# Designing a minibinder for Anabaena CcbP

The target, the bacterial calcium binding protein CcbP: MENKKIQQTNKSREKRIYDEIIVDCYDEIEQMMGWWYYLDNTLKFPFTAKCIKTKNISPLKIGETVKAIGMGALEDCESDMFVIIEWCGRKLGVPFAQLEPAKSHTQAGQVAEDWRYWSRH

The starting binder, 69 residues long: MKEEAKKQLIELIRKGPMEVMFYKAAVRRGFRRGLTVEDFKEVAETLKKYGLLPEEMIEKLEEAIKEAQ

Backbone model:
Amino acid sequence: MENKKIQQTNKSREKRIYDEIIVDCYDEIEQMMGWWYYLDNTLKFPFTAKCIKTKNISPLKIGETVKAIGMGALEDCESDMFVIIEWCGRKLGVPFAQLEPAKSHTQAGQVAEDWRYWSRH
Amino acid sequence: MKEEAKKQLIELIRKGPMEVMFYKAAVRRGFRRGLTVEDFKEVAETLKKYGLLPEEMIEKLEEAIKEAQ
Repeated sequence: MENKKIQQTNKSREKRIYDEIIVDCYDEIEQMMGWWYYLDNTLKFPFTAKCIKTKNISPLKIGETVKAIGMGALEDCESDMFVIIEWCGRKLGVPFAQLEPAKSHTQAGQVAEDWRYWSRH
Repeated sequence: MKEEAKKQLIELIRKGPMEVMFYKAAVRRGFRRGLTVEDFKEVAETLKKYGLLPEEMIEKLEEAIKEAQ
């Protein structure tokens, strides 16, 4: 039962990605533009999120809570998706893959899982 | 599907960098999603009408549309 639910969830996720988000994209530039548009329109900023992994380019530590307030500029998202967060009284861009939206933000949580799924594969 | 493709094109061009390479990528995908030259002309007219893109860049968008035909 658990494996069957995971398998069906992944099938649904792949359908959203390949039939909607990056439909008719041929190259990486087009795929990143499709993802940026999707994230910008579905994340419903602002939302609270927790850091779940470290990245060399980011000061966040695992467990830190932040408020995501918008997408990073499209030109900055050519090879990764960045979100703008409020952190220590400042605003900065961090990789979206670092963040797990709070469970009260169900759609943002699904979108984060979709992005981590695709960007890993 | 066609209306969503036009809406996405407008938003990507409006919010993206003013660079011909991005316009060409957005236009190529638009054709693959079934947009026609007339659809692209309508998009360019919308961007021009509402002042969403400088005239110089409207011309570059129009050139990208012609090249992708």

The target site combines a hydrophobic stretch (Ile29, Met33, Trp36, Tyr37, Leu74) with many acidic residues (Asp24, Asp27, Glu30, Asp40, Glu75, Glu78). The binder's first helix lies against target Trp36 and Tyr37, while its second presents arginines to the region from Asp24 to Glu30. Every mutation below is in the binder.

All structures and binding effects here are computed, not measured.

## Design 1

How does predicted binding shift, if at all, with phenylalanine in place of Met18 and glycine in place of Glu56?

Result: It doesn't shift appreciably. Neither position 18, in a loop, nor position 56, in the fourth helix, holds a steady contact with the target before or after. The starting binder remains the running best.

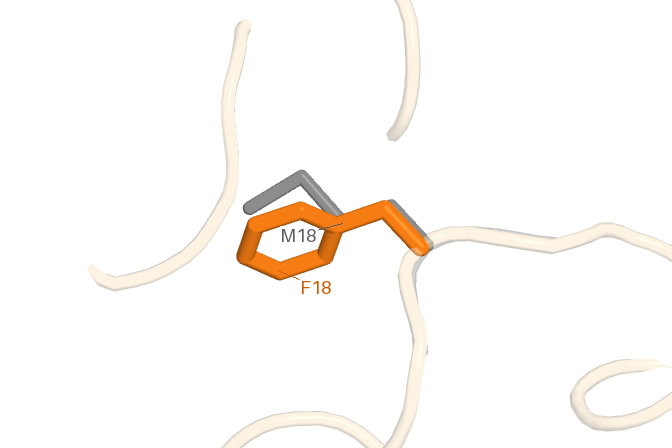
Phenylalanine in place of Met18, with the old side chain gray and the new one orange; target residues, blue in these close-ups, are too distant to appear. Dashes in these pictures mark polar contacts in a single prediction; the text goes by what most predictions agree on, which may be fewer bonds.

## Design 2

With leucine in place of Val20 and glutamate in place of Arg32, is the prediction a stronger binder, a weaker binder or no change?

Result: A much weaker binder, with no reliable pose. Both positions are in the second helix. Val20 has no steady contact, but Arg32 forms a salt bridge with target Glu30, hydrogen-bonds to the Asp24 backbone and rests against Asp24 and Tyr26. Charge repulsion is a plausible cause, though this pair alone cannot establish it.

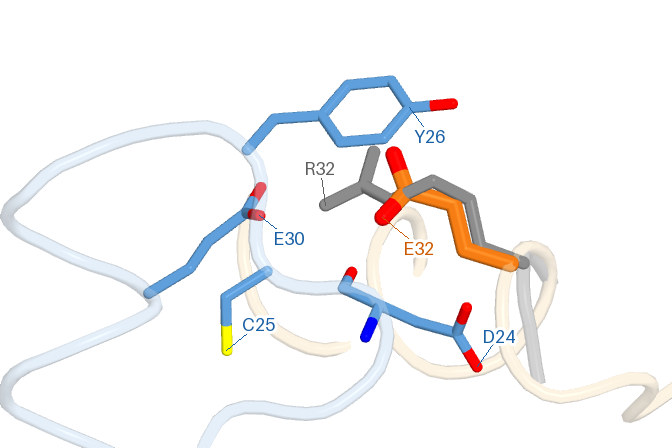
Glutamate in place of Arg32, laid onto the earlier pose beside target Asp24, Cys25, Tyr26 and Glu30.

## Design 3

True or false: leucine in place of Val20, alone, changes predicted binding very little.

Result: True. Neither side chain steadily touches the target, although binder Arg29 loses a hydrogen bond to the backbone of target Ile21. The mutation is not kept, and its mildness points to Glu32 as the problem in design 2.

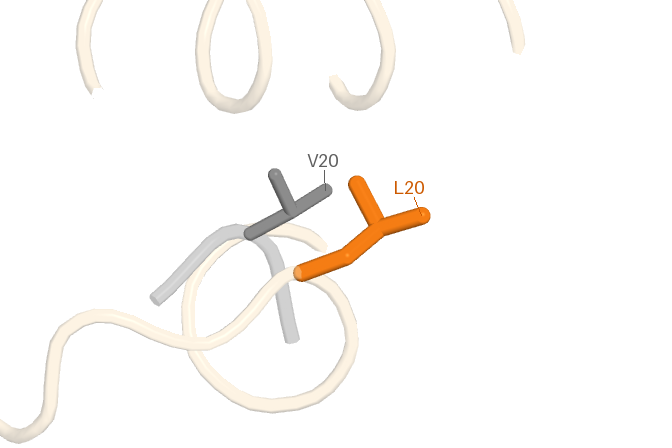
Leucine in place of Val20, with no target residue near enough to draw.

## Design 4

Is predicted binding better with lysine in place of Glu19 and glutamine in place of Phe22, or not?

Result: Better, yes, and this becomes the running best. In the loop, Glu19 has no steady partner, whereas Lys19 forms a salt bridge with target Glu78. In the second helix, Phe22 lies against target Met33, Leu74 and Glu78; Gln22 keeps the Met33 contact and hydrogen-bonds to the Leu74 backbone. Both new polar interactions could help, and their shares cannot be separated.

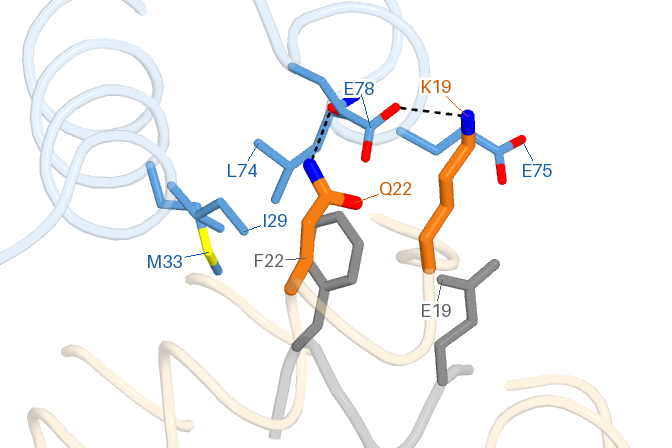
Glutamine in place of Phe22 and lysine in place of Glu19, with target Ile29, Met33, Leu74, Glu75 and Glu78.

## Design 5

Should tryptophan in place of Lys19, with glutamate in place of Arg32, be considered a predicted downgrade?

Result: Yes, a large one, leaving no trustworthy pose. The mutations remove the positive charges paired with target Glu78 and Glu30. Since Glu32 also appears in design 2, tryptophan's own effect is unclear.

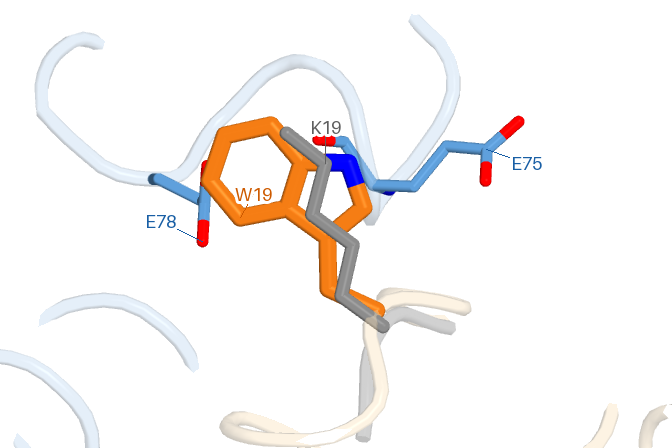
Tryptophan in place of Lys19, laid onto the earlier pose near target Glu75 and Glu78.

## Design 6

Which way, if any, does predicted binding move with glutamate in place of Gln8 and aspartate in place of Glu11?

Result: It shifts upward, and both mutations carry forward. These first-helix positions face target Tyr37. Glu8 touches it as Gln8 does, while Asp11 retains the hydrogen bond made by Glu11 and also nestles against the residue. The shorter side chain may fit more snugly, but neither mutation is tested alone.

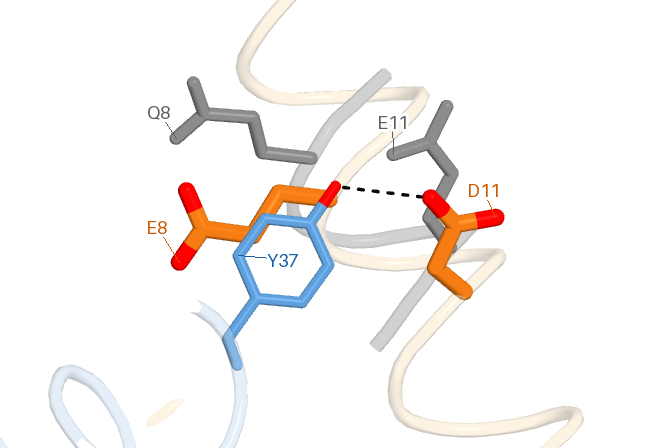
Aspartate in place of Glu11 and glutamate in place of Gln8, beside target Tyr37.

## Design 7

Which prediction fits asparagine in place of Met1 and isoleucine in place of Thr46: stronger, weaker or no change?

Result: A stronger binder, and the new running best. Neither the chain's first residue nor position 46, in the third helix, steadily contacts the target, so any effect is presumably indirect. Elsewhere, binder Lys15 gains contact with target Tyr37 and Asp40, and binder Met18 with target Met33, while binder Glu8 slips from Tyr37.

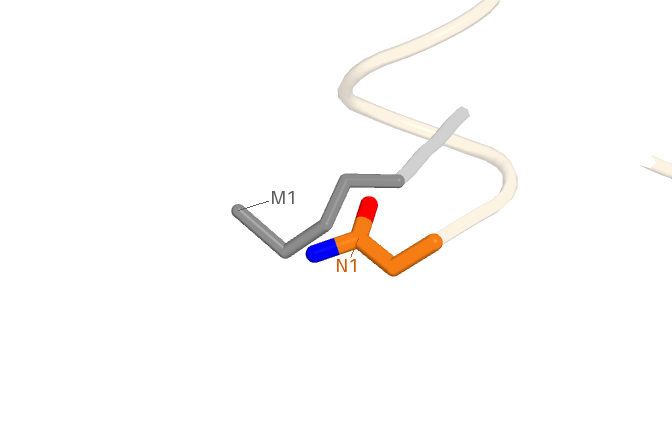
Asparagine in place of Met1, with no target residue close enough to show.

## Design 8

True or false: on this running best, leucine in place of Val20 makes little difference to predicted binding.

Result: False; it improves, and Leu20 is kept. The position still has no steady target contact, but binder Lys15 gains a hydrogen bond to target Asn41. The same mutation is neutral in design 3, so its value seems to depend on the surrounding sequence.

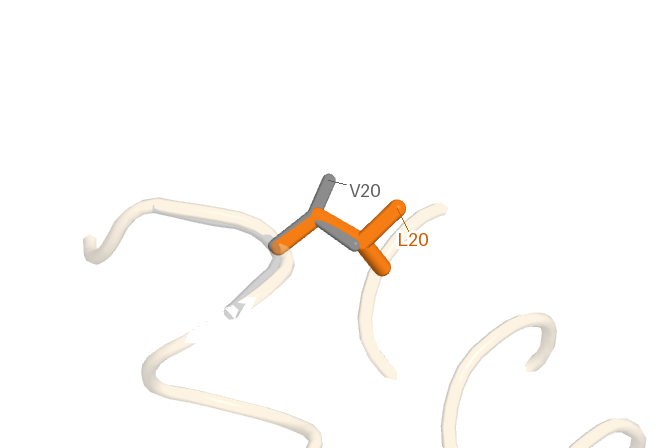
Leucine in place of Val20, too far from the target for any of its residues to be drawn.

## Design 9

Does predicted binding improve with tryptophan in place of Lys15 and phenylalanine in place of Gln22?

Result: No. It is far worse, and no pose is dependable. Lys15, in the first helix, lies along target Trp36 and Tyr37, pairs with Asp40 and hydrogen-bonds to Asn41. Tryptophan cannot supply its charge, and phenylalanine cannot make Gln22's side-chain hydrogen bond. The starting binder docks with Phe22, which casts suspicion on Trp15 without isolating it.

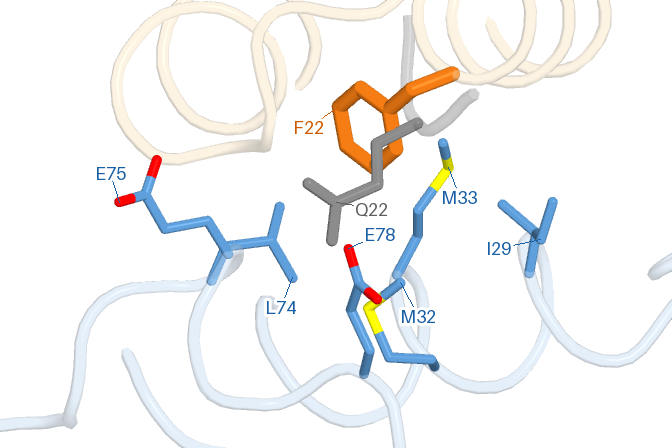
Phenylalanine in place of Gln22, with target Ile29, Met32, Met33, Leu74, Glu75 and Glu78.

## Design 10

Is phenylalanine in place of Leu12, together with leucine in place of Gln22, a predicted downgrade?

Result: Yes, a severe one, with no convincing pose. Leu12, in the first helix, rests on target Tyr37, and phenylalanine adds bulk there. Leucine at 22 gives up the hydrogen bond to the target's Leu74 backbone. Either change could contribute.

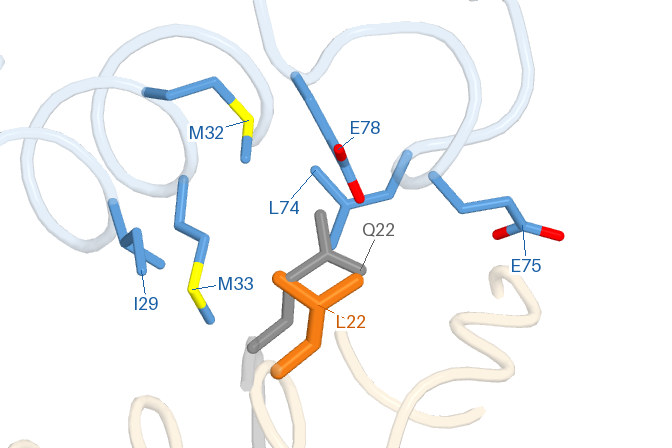
Leucine in place of Gln22, with target Ile29, Met32, Met33, Leu74, Glu75 and Glu78.

## Design 11

How does predicted binding respond to leucine in place of Glu8 and methionine in place of Leu12?

Result: It shifts downward. Position 8 only grazes target Tyr37 either way, and Met12 rests on it as Leu12 does. However, binder Asp11 loses its packing against Tyr37, and binder Lys15 its bond to target Asn41. New salt bridges from binder Arg32 and Arg33 to target Asp24 apparently do not compensate.

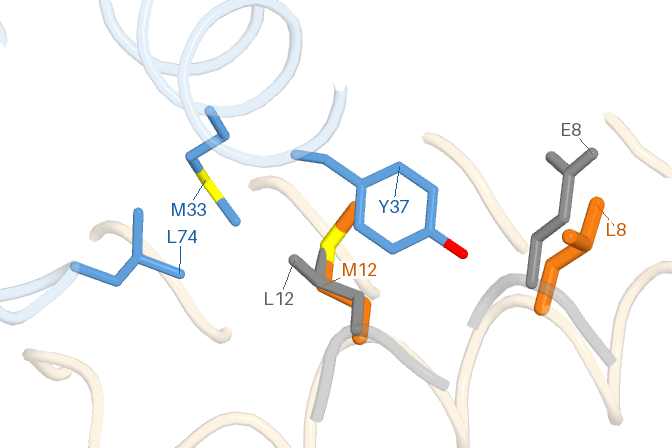
Methionine in place of Leu12 and leucine in place of Glu8, with target Met33, Tyr37 and Leu74.

## Design 12

Where does phenylalanine in place of Leu12, alone, belong: predicted stronger, weaker or unchanged?

Result: A weaker binder. The ring reaches target Met33 and Leu74 as well as Tyr37, but binder Asp11 and Lys15 no longer pack against Tyr37, nor Lys15 against target Asp40. Its bulk may displace these neighbors. The milder drop here suggests that Leu22 adds to the damage in design 10.

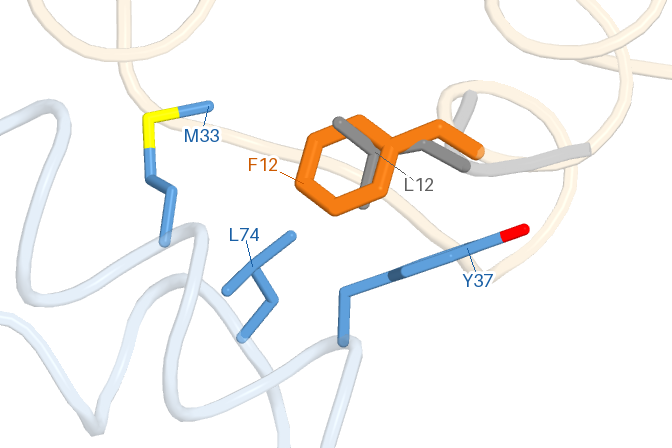
Phenylalanine in place of Leu12, among target Met33, Tyr37 and Leu74.

## Design 13

True or false: histidine in place of Lys19 leaves predicted binding much as it is.

Result: False; it deteriorates sharply, and no reliable pose emerges. Histidine is shorter and mostly uncharged, so it probably cannot sustain the salt bridge to target Glu78. That may be only part of the reason, since the starting binder docks with glutamate here.

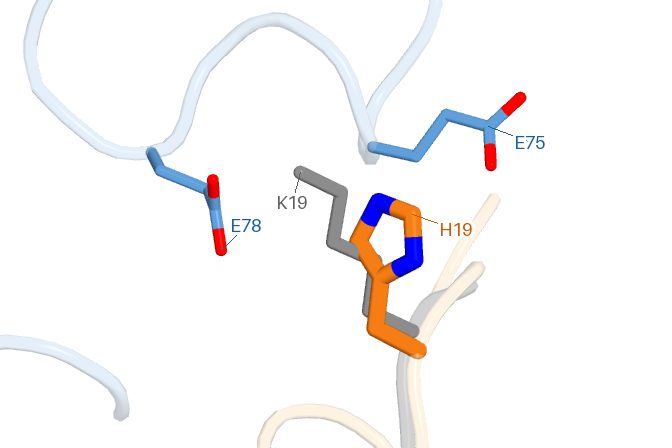
Histidine in place of Lys19, laid onto the earlier pose near target Glu75 and Glu78.

## Design 14

Is predicted binding better with glutamine in place of Arg33, or not?

Result: It is much worse, and the binder adopts a different pose. Arg33, in the second helix, only brushes target Asp24, and Gln33 has no steady contact. So small a contact does not explain the drop, though positive charge may help orient the binder on this acidic surface.

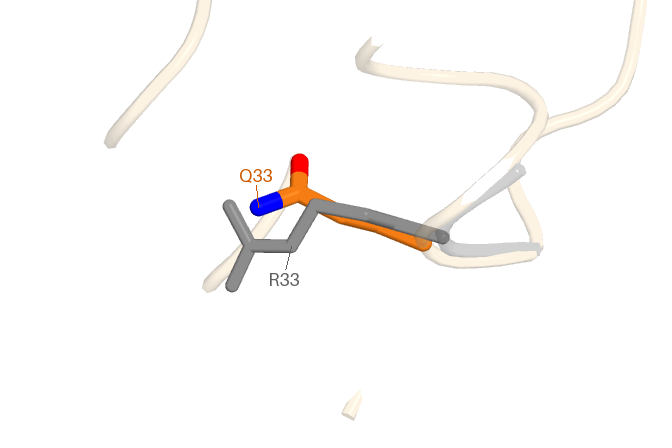
Glutamine in place of Arg33, with the old binder laid onto the new pose and no target residue near enough to draw.

## Design 15

Does isoleucine in place of Leu12, with methionine in place of Lys15, count as a predicted downgrade?

Result: Yes, a large one. Ile12 preserves the contact with target Tyr37. Met15 still touches target Trp36 but loses Tyr37, the Asp40 salt bridge and the Asn41 hydrogen bond. The missing amine is the likelier cause, although isoleucine, which favors helices less than leucine does, may contribute.

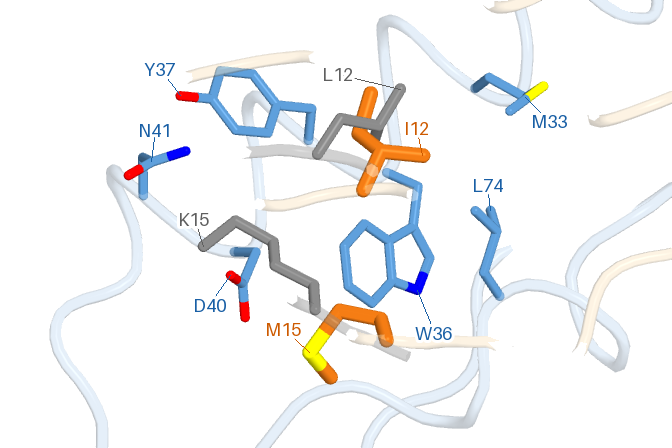
Methionine in place of Lys15 and isoleucine in place of Leu12, with target Met33, Trp36, Tyr37, Asp40, Asn41 and Leu74.

## Design 16

What happens to predicted binding with only glutamate in place of Arg32?

Result: It shifts steeply downward, with no dependable pose. Arg32 bonds to the target's Asp24 backbone and Glu30 side chain and leans on Tyr26. Glutamate would put negative charge between those two acids, a likely mismatch that also fits designs 2 and 5.

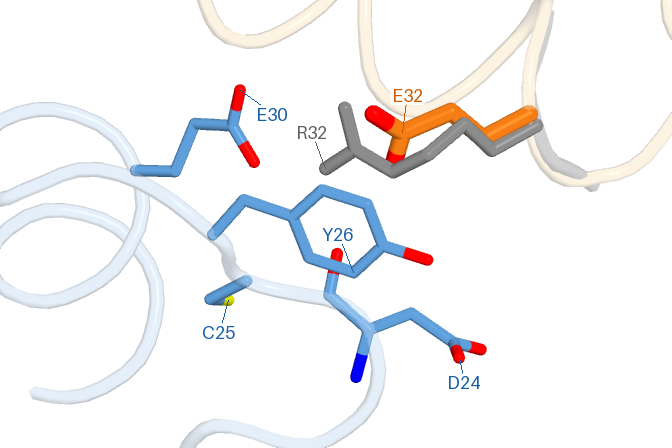
Glutamate in place of Arg32, laid onto the earlier pose with target Asp24, Cys25, Tyr26 and Glu30.

## What the target wants

The best overall is design 8: NKEEAKKELIDLIRKGPMKLMQYKAAVRRGFRRGLTVEDFKEVAEILKKYGLLPEEMIEKLEEAIKEAQ

It carries Asn1, Glu8, Asp11, Lys19, Leu20, Gln22 and Ile46. It is predicted to bind far better than the starting binder, with a confidently modelled interface.

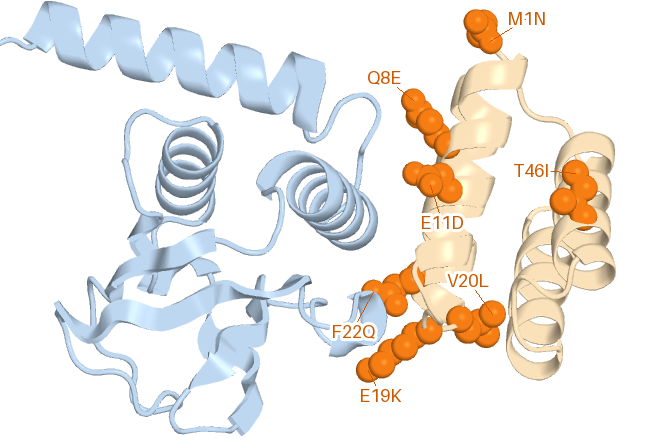
The final complex, with the target pale blue, the binder pale orange and side chains that differ from the start as orange spheres.

The predictions favor long, positive side chains facing the target's acids: Lys15 at Asp40, Lys19 at Glu78 and Arg32 at Glu30. Binder Arg28 and Arg29, never varied, also engage the target from Val23 to Glu30, and Arg33 appears important despite little contact.

Between these charges, binder Met18, Met21 and Ala25 cover the target's Ile29, Met33 and Leu74 patch. Leucine is favored at 12, against target Tyr37. Hydrogen-bonding side chains appear to suit 11 and 22, with aspartate reaching Tyr37 and glutamine the Leu74 backbone, though each arrives with a second mutation. Away from the interface, Leu20 and the Asn1 and Ile46 pair seem to help indirectly.

The predictions argue against reversing the charge at 32, giving up the positive charge at 15, 19 or 33, and adding aromatic bulk at 12.